# Designing a minibinder for a Faecousia acyl carrier protein

The target is an acyl carrier protein from Faecousia.

Target sequence: MTLERLIRVAQTALEGSEADLGHVTAQTRLQEDLGLNSITMLMLMIGIEDEFSICFPTERLPELHTVGDVVAVIEELLHAPA

Starting binder: SEEEAKEILKIMSKFLRKRFERTKSREDLKAAFDYVQEILKNNKDLTPEEIEKLMEKLEKLFEELMEMIEELEN

Here is the predicted structure of the unmutated complex.
């Protein structure tokens, strides 16, 4: 469910990029498998934050290596107490 | 290229504005600014002149956002 929403956000946010989003799993690597660079990562983060109404802590951004890492942080933030 | 520089500026500016809107935090905004500066300094597709111009524009935006945070605190 979160993964499916993330894929839809990524398709929109990265529409102008060469990323292949047809076979994404939690083990898919952001740089090595999807070809994201620092700029496209920013585009993706903006889209994610808008879709889920969350804010990634900036210090967590370097920790994101796979799609599963992104999903885990999204779910952590969505379930955090207000 | 000039087109690439404009696109990068748009993305980085949007990132900074969104961080400001979501957090209203000087610490987070400073961390976000440092993050985008590092990305830009390591960019190999832009000329040094393009990078310097982007740095100036992003610094100006950062200062504007920091001033807005100060106003909210008053």
């Amino acid at each position: 469910m979160t993964l499916e929403r993330l894929i839809r956000v990524a398709q929109t946010a990265l529409e102008g990029s060469e990323a292949d989003l047809g076979h994404v799993t939690a083990q898919t690597r952001l740089q090595e498998d999807l070809g994201l660079n620092s700029i496209t990562m920013l585009m993706l983060m903006i889209g994610i934050e808008d879709e889920f109404s969350i804010c990634f802590p900036t210090e967590r951004l370097p920790e994101l290596h796979t799609v599963g890492d992104v999903v885990a942080v999204i779910e952590e933030l969505l379930h955090a107490p207000a | 290229s000039e087109e690439e520089a404009k696109e990068i500026l748009k993305i980085m500016s949007k990132f900074l504005r969104k961080r400001f809107e979501r957090t209203k935090s000087r610490e987070d905004l400073k961390a976000a600014f440092d993050y985008v500066q590092e990305i830009l300094k390591n960019n190999k597709d832009l000329t040094p002149e393009e990078i310097e111009k982007l740095m100036e524009k992003l610094e100006k935006l950062f200062e504007e956002l920091m001033e807005m945070i100060e106003e909210l605190e008053n």

All structures here are computer models, and their effects on binding are predicted rather than measured.

## Helix 1 and the target's acidic patch

Q: Does R19K help or hurt?

A: It helps, in the prediction. On binder helix 1, Arg19 forms a salt bridge with the target's Glu49, hydrogen-bonds to its Phe56 backbone and Thr58, and touches Cys55. Lysine retains the Glu49 and Phe56 links, so perhaps its compact charged tip fits better. R19K enters the working design.

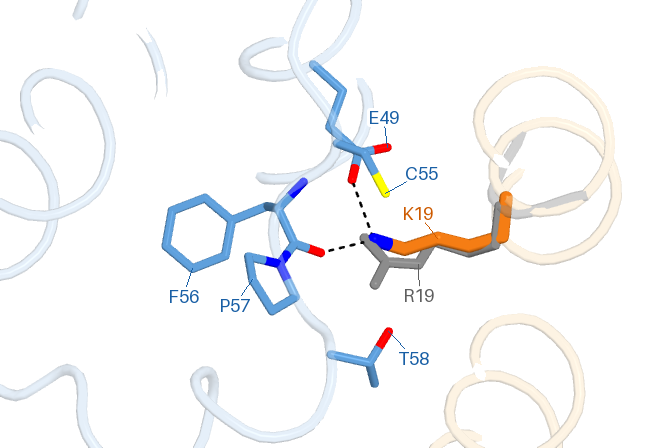
R19K near the target's Glu49, Phe56 and Thr58, with the old side chain gray, the new one orange and target residues blue. Only one of the repeated predictions is pictured each time, with dashes for its possible hydrogen bonds; the text counts only contacts that most of the models share.

Q: If the working design acquires K14M, which way does binding move?

A: Probably nowhere. Methionine lies against the target's Ile46 just as the binder's Lys14 does, suggesting that the carbon chain matters more here than the charge. Lysine stays.

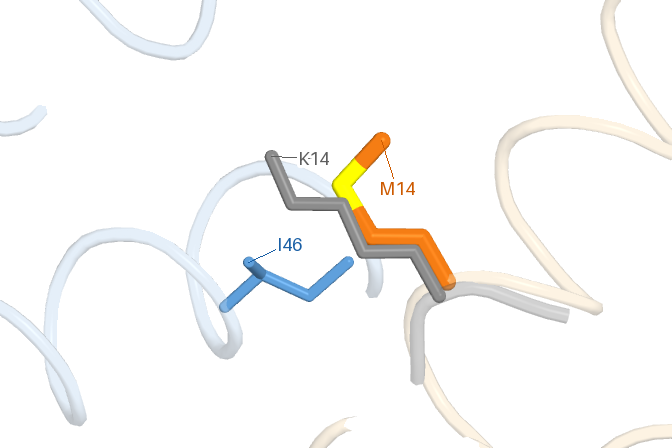
K14M beside the target's Ile46.

Q: Does K18F/K19W/A32V weaken or strengthen the binder's grip?

A: It weakens the predicted grip greatly, and no reliable complex emerges. Aromatic rings replace the lysines that pair with the target's Asp50 and Glu49, plausibly a poor match for acids. The valine on helix 2 may also share the blame.

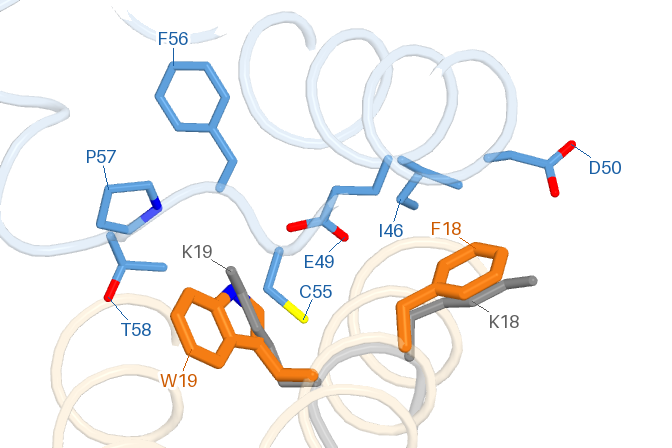
K18F and K19W near the target's Glu49, Asp50 and Phe56.

## Where both helices meet the target

Q: Would you expect Y35W to help the binder engage?

A: No, it should hinder engagement. Tyr35, on binder helix 2, spans the target's Leu42, Thr58, Leu61 and Pro62. Tryptophan holds the last three but loses Leu42, so the larger ring seems to fit this mostly nonpolar surface less well.

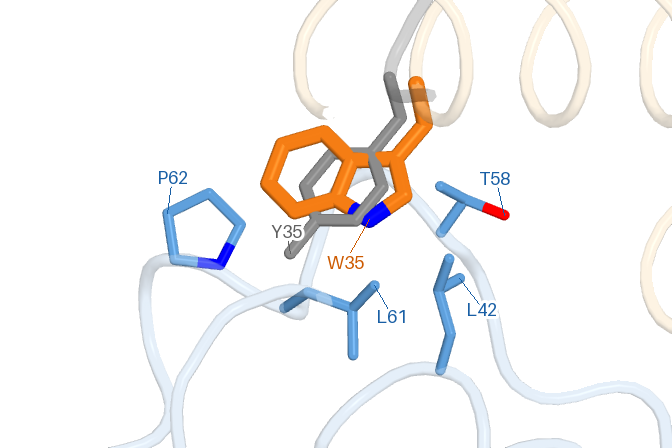
Y35W among the target's Leu42, Thr58, Leu61 and Pro62.

Q: Does K18T compromise binding?

A: No, it is predicted to match the working design. Threonine gives up the salt bridge to the target's Asp50 and only grazes Ile46 and Glu49. That bridge appears dispensable, but with nothing gained, the binder keeps Lys18.

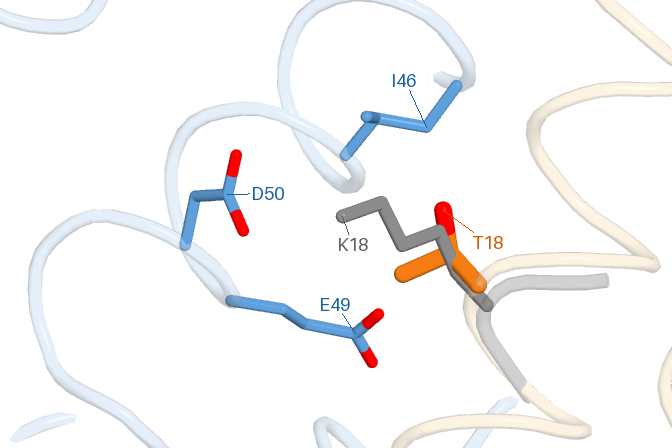
K18T near the target's Ile46, Glu49 and Asp50.

Q: How should K19N/Y35R/V36Y rank against the working design?

A: Below it, as modelled, and the binder sits differently. Asn19 finds no lasting partner, while Arg35 takes over its predecessor lysine's links to the target's Glu49 and Phe56. The binder's Tyr36 meets the target's Ile46, where valine met Leu42. The bridge survives, but perhaps at the cost of Tyr35's broad packing.

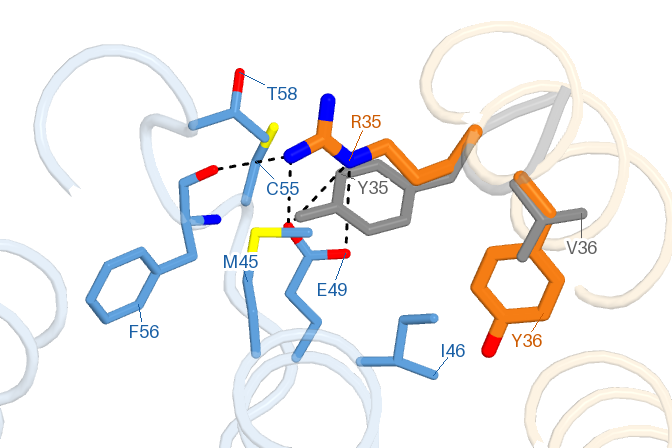
Y35R and V36Y near the target's Ile46, Glu49 and Phe56, with the old binder laid onto the new pose.

Q: Does K14R help or hurt?

A: Neither, by prediction. Arginine keeps the contact with the target's Ile46 and adds a salt bridge to Asp50. The binder's Lys18 already pairs with that acid, which may explain the lack of benefit. The swap is set aside.

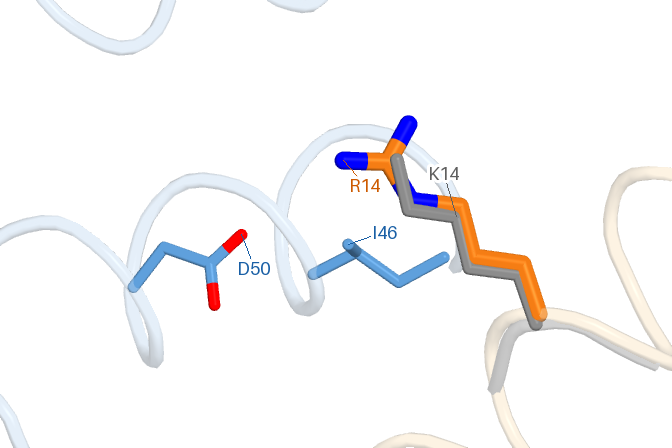
K14R with the target's Ile46 and Asp50.

Q: Suppose the working design takes on F15Y/K19L/Y35V: where does binding go?

A: Sharply downward, most likely. On helix 1, Tyr15 keeps phenylalanine's contacts with the target's Leu42 and Ile46 and adds a hydrogen bond to Thr58. However, Leu19 cannot bond to the target's Glu49 or Phe56, and little Val35 reaches only Thr58. These losses plausibly outweigh the gain.

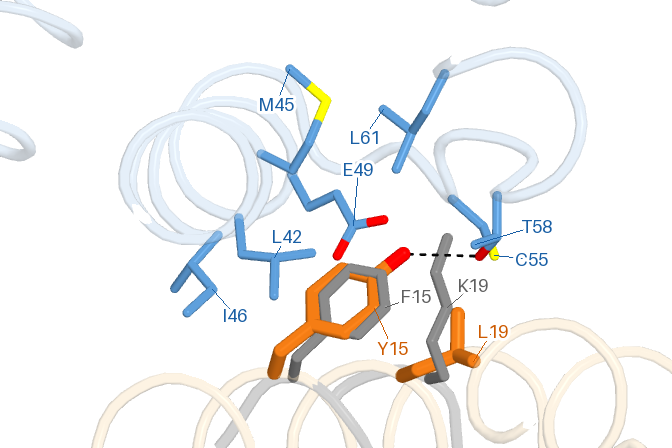
F15Y and K19L near the target's Leu42, Ile46, Glu49 and Thr58.

## Helix 2 and the adjoining loop

Q: Can you tell me whether D28E/A31I/N43Q loosens or tightens the grip?

A: It tightens it, in the model. On helix 2, Ile31 rests against the target's Thr58, which alanine hardly reaches. In the binder's loop, Gln43 meets the target's Ile39, where asparagine has no steady partner. The added packing may offset Glu28's approach to the target's like-charged Glu59. No swap can be credited individually, and all three join the working design.

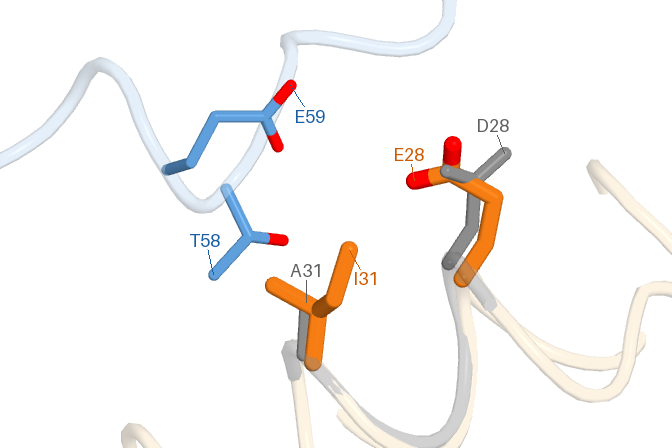
D28E and A31I beside the target's Thr58 and Glu59.

## The face of helix 1

Q: Would you expect K14Y to improve engagement?

A: No, it should get in the way. Tyrosine touches the target's Ile46 as lysine does, so the contacts don't explain the drop. Since methionine and arginine are tolerated, this position may prefer a flexible chain to a rigid ring.

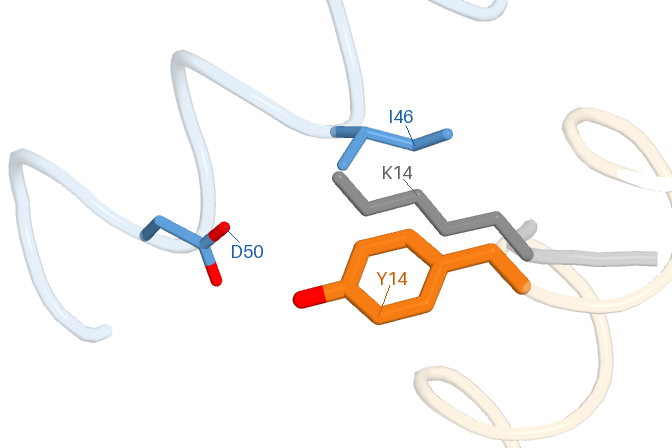
K14Y near the target's Ile46 and Asp50.

Q: Is binding compromised by K18I?

A: Yes, according to the prediction. Isoleucine trades the salt bridge with the target's Asp50 for packing against Ile46 and Glu49. Threonine loses that bridge harmlessly in an earlier background, so the trouble may be a greasy group crowding the acids.

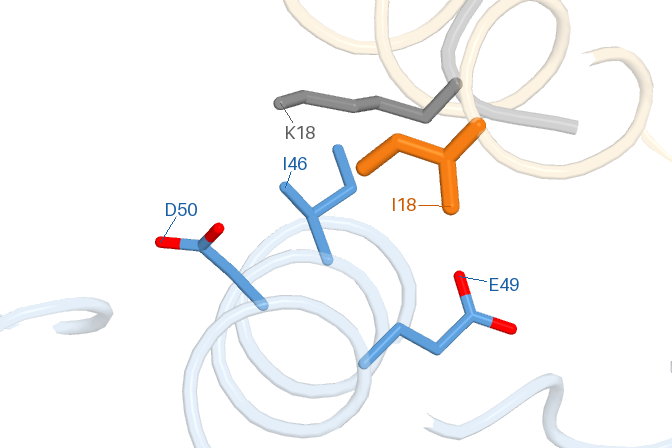
K18I against the target's Ile46, Glu49 and Asp50.

Q: Where does F15Y/K18R/I39Y rank against the working design?

A: Lower, in predicted binding. Tyr15 hydrogen-bonds to the target's Thr58, and Arg18 preserves the bridge to Asp50. On helix 2, however, Tyr39 touches the target's Ser38 and Ile39 rather than Ser38 and Leu42. The binder's Ile11 also loses Leu42, so poorer cover of that leucine is a possible cause.

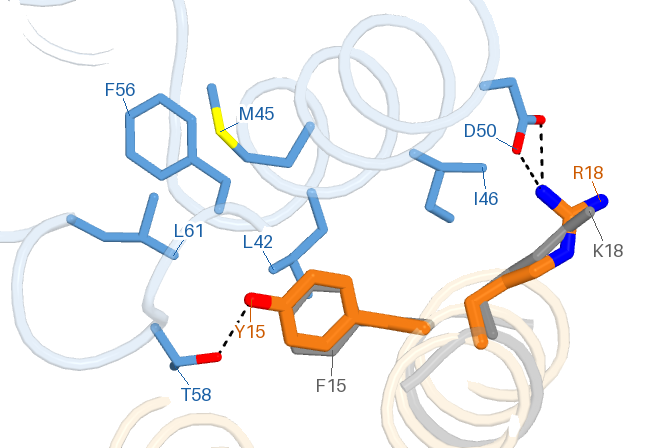
F15Y and K18R near the target's Leu42, Ile46, Asp50 and Thr58.

Q: Does I11Q help or hurt?

A: It is predicted to hurt. The binder's Ile11 nestles among the target's Ile39, Leu42 and Met43, and glutamine lets go of Leu42. A polar amide is probably ill suited to this oily patch.

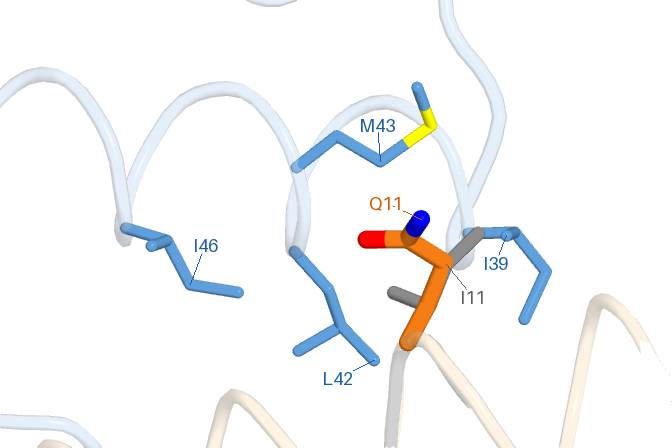
I11Q among the target's Ile39, Leu42 and Met43.

Q: If the working design picks up K19L/R22K/Y35A, which way does binding move?

A: Far downward, most likely, with no trustworthy arrangement of the complex. The mutant removes Lys19's polar anchor and the ring of Tyr35, and replaces Arg22, which hydrogen-bonds to the backbone of the target's Glu49. Any or all could be responsible.

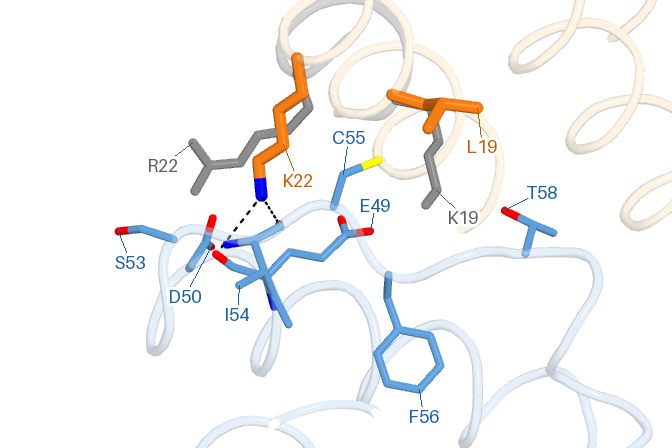
K19L and R22K near the target's Glu49, Ser53 and Phe56.

Q: Would you say F15W weakens or strengthens the grip?

A: Neither; the computed grip is essentially unchanged. Tryptophan keeps the target's Leu42, Ile46 and Thr58, adds Met45, Glu49 and Leu61, and hydrogen-bonds to Thr58. Meanwhile, the binder's Arg22 and Thr23 lose contacts, perhaps cancelling the gain. Phenylalanine stays.

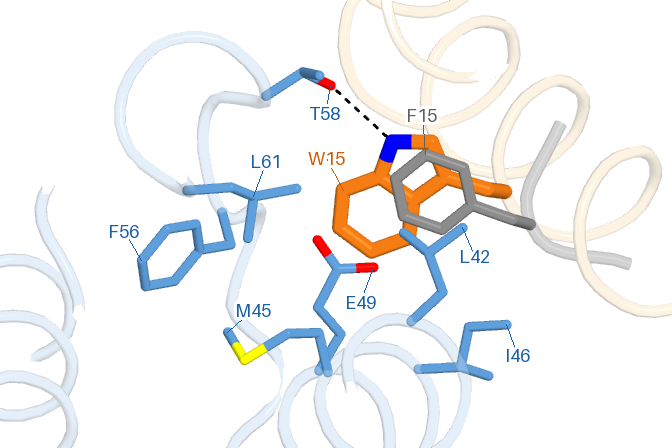
F15W among the target's Leu42, Met45, Ile46, Thr58 and Leu61.

## Around the target's Thr58

Q: Would you expect K14Y/F15Y/A32D to aid engagement?

A: No, it should hinder it. The binder's Tyr15 and Asp32 both hydrogen-bond to the target's Thr58, while Tyr14 stays on Ile46. K14Y is unfavorable alone and may account for the decline, though an extra acid near this acidic target could contribute.

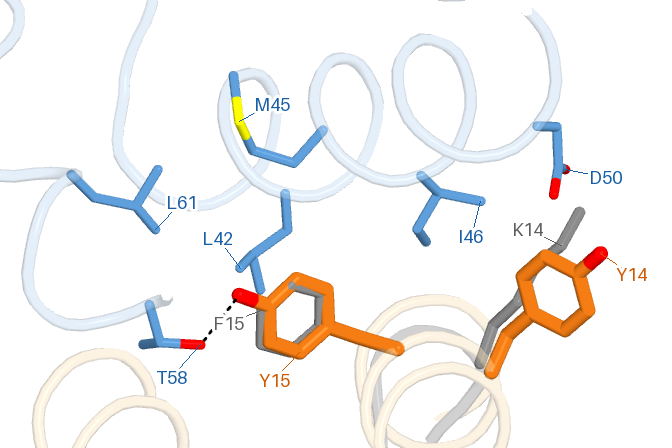
K14Y and F15Y near the target's Leu42, Ile46 and Thr58.

Q: Does A32S compromise binding?

A: No, it is a predicted improvement. On binder helix 2, Ala32 only brushes the target's Thr58, whereas serine hydrogen-bonds to it. The binder's Glu28 also gains hydrogen bonds to that threonine. A small, neutral hydroxyl seems to suit the spot, and the swap is kept.

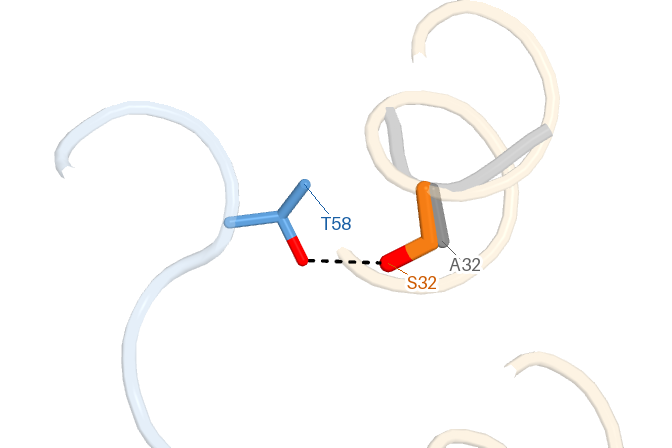
A32S beside the target's Thr58.

## The interface as a whole

The best design carries R19K/D28E/A31I/A32S/N43Q. Its interface is modelled with confidence, and its predicted binding is far better than the starting binder's.

Final binder: SEEEAKEILKIMSKFLRKKFERTKSREELKISFDYVQEILKNQKDLTPEEIEKLMEKLEKLFEELMEMIEELEN

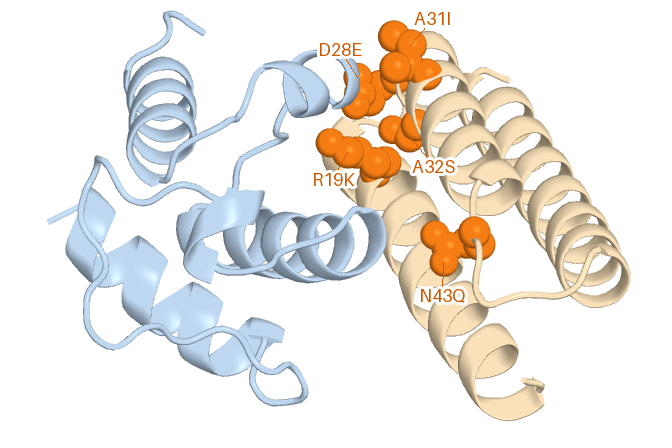
The final complex, with the target pale blue, the binder pale orange and the changed side chains as orange spheres.

Over the target's Ile39, Leu42, Met43 and Ile46, the predictions favor hydrophobic cover from the binder's Ile8, Ile11, Met12, Phe15 and Ile39. The binder's Tyr35 extends that cover to Leu61 and Pro62.

Facing the target's Glu49 and Phe56 backbone, they favor lysine at binder position 19, with Lys18 and Arg22 pairing with the target's Asp50. Around the target's Thr58, they favor serine at binder position 32, alongside Glu28 and Ile31, which come as a set with Gln43.

The models argue against glutamine at binder position 11, tyrosine at 14, isoleucine at 18 and tryptophan at 35. Every mutant that removes the charge at 19 also fares worse, though each carries other swaps. Extra contacts alone do not guarantee better predicted binding.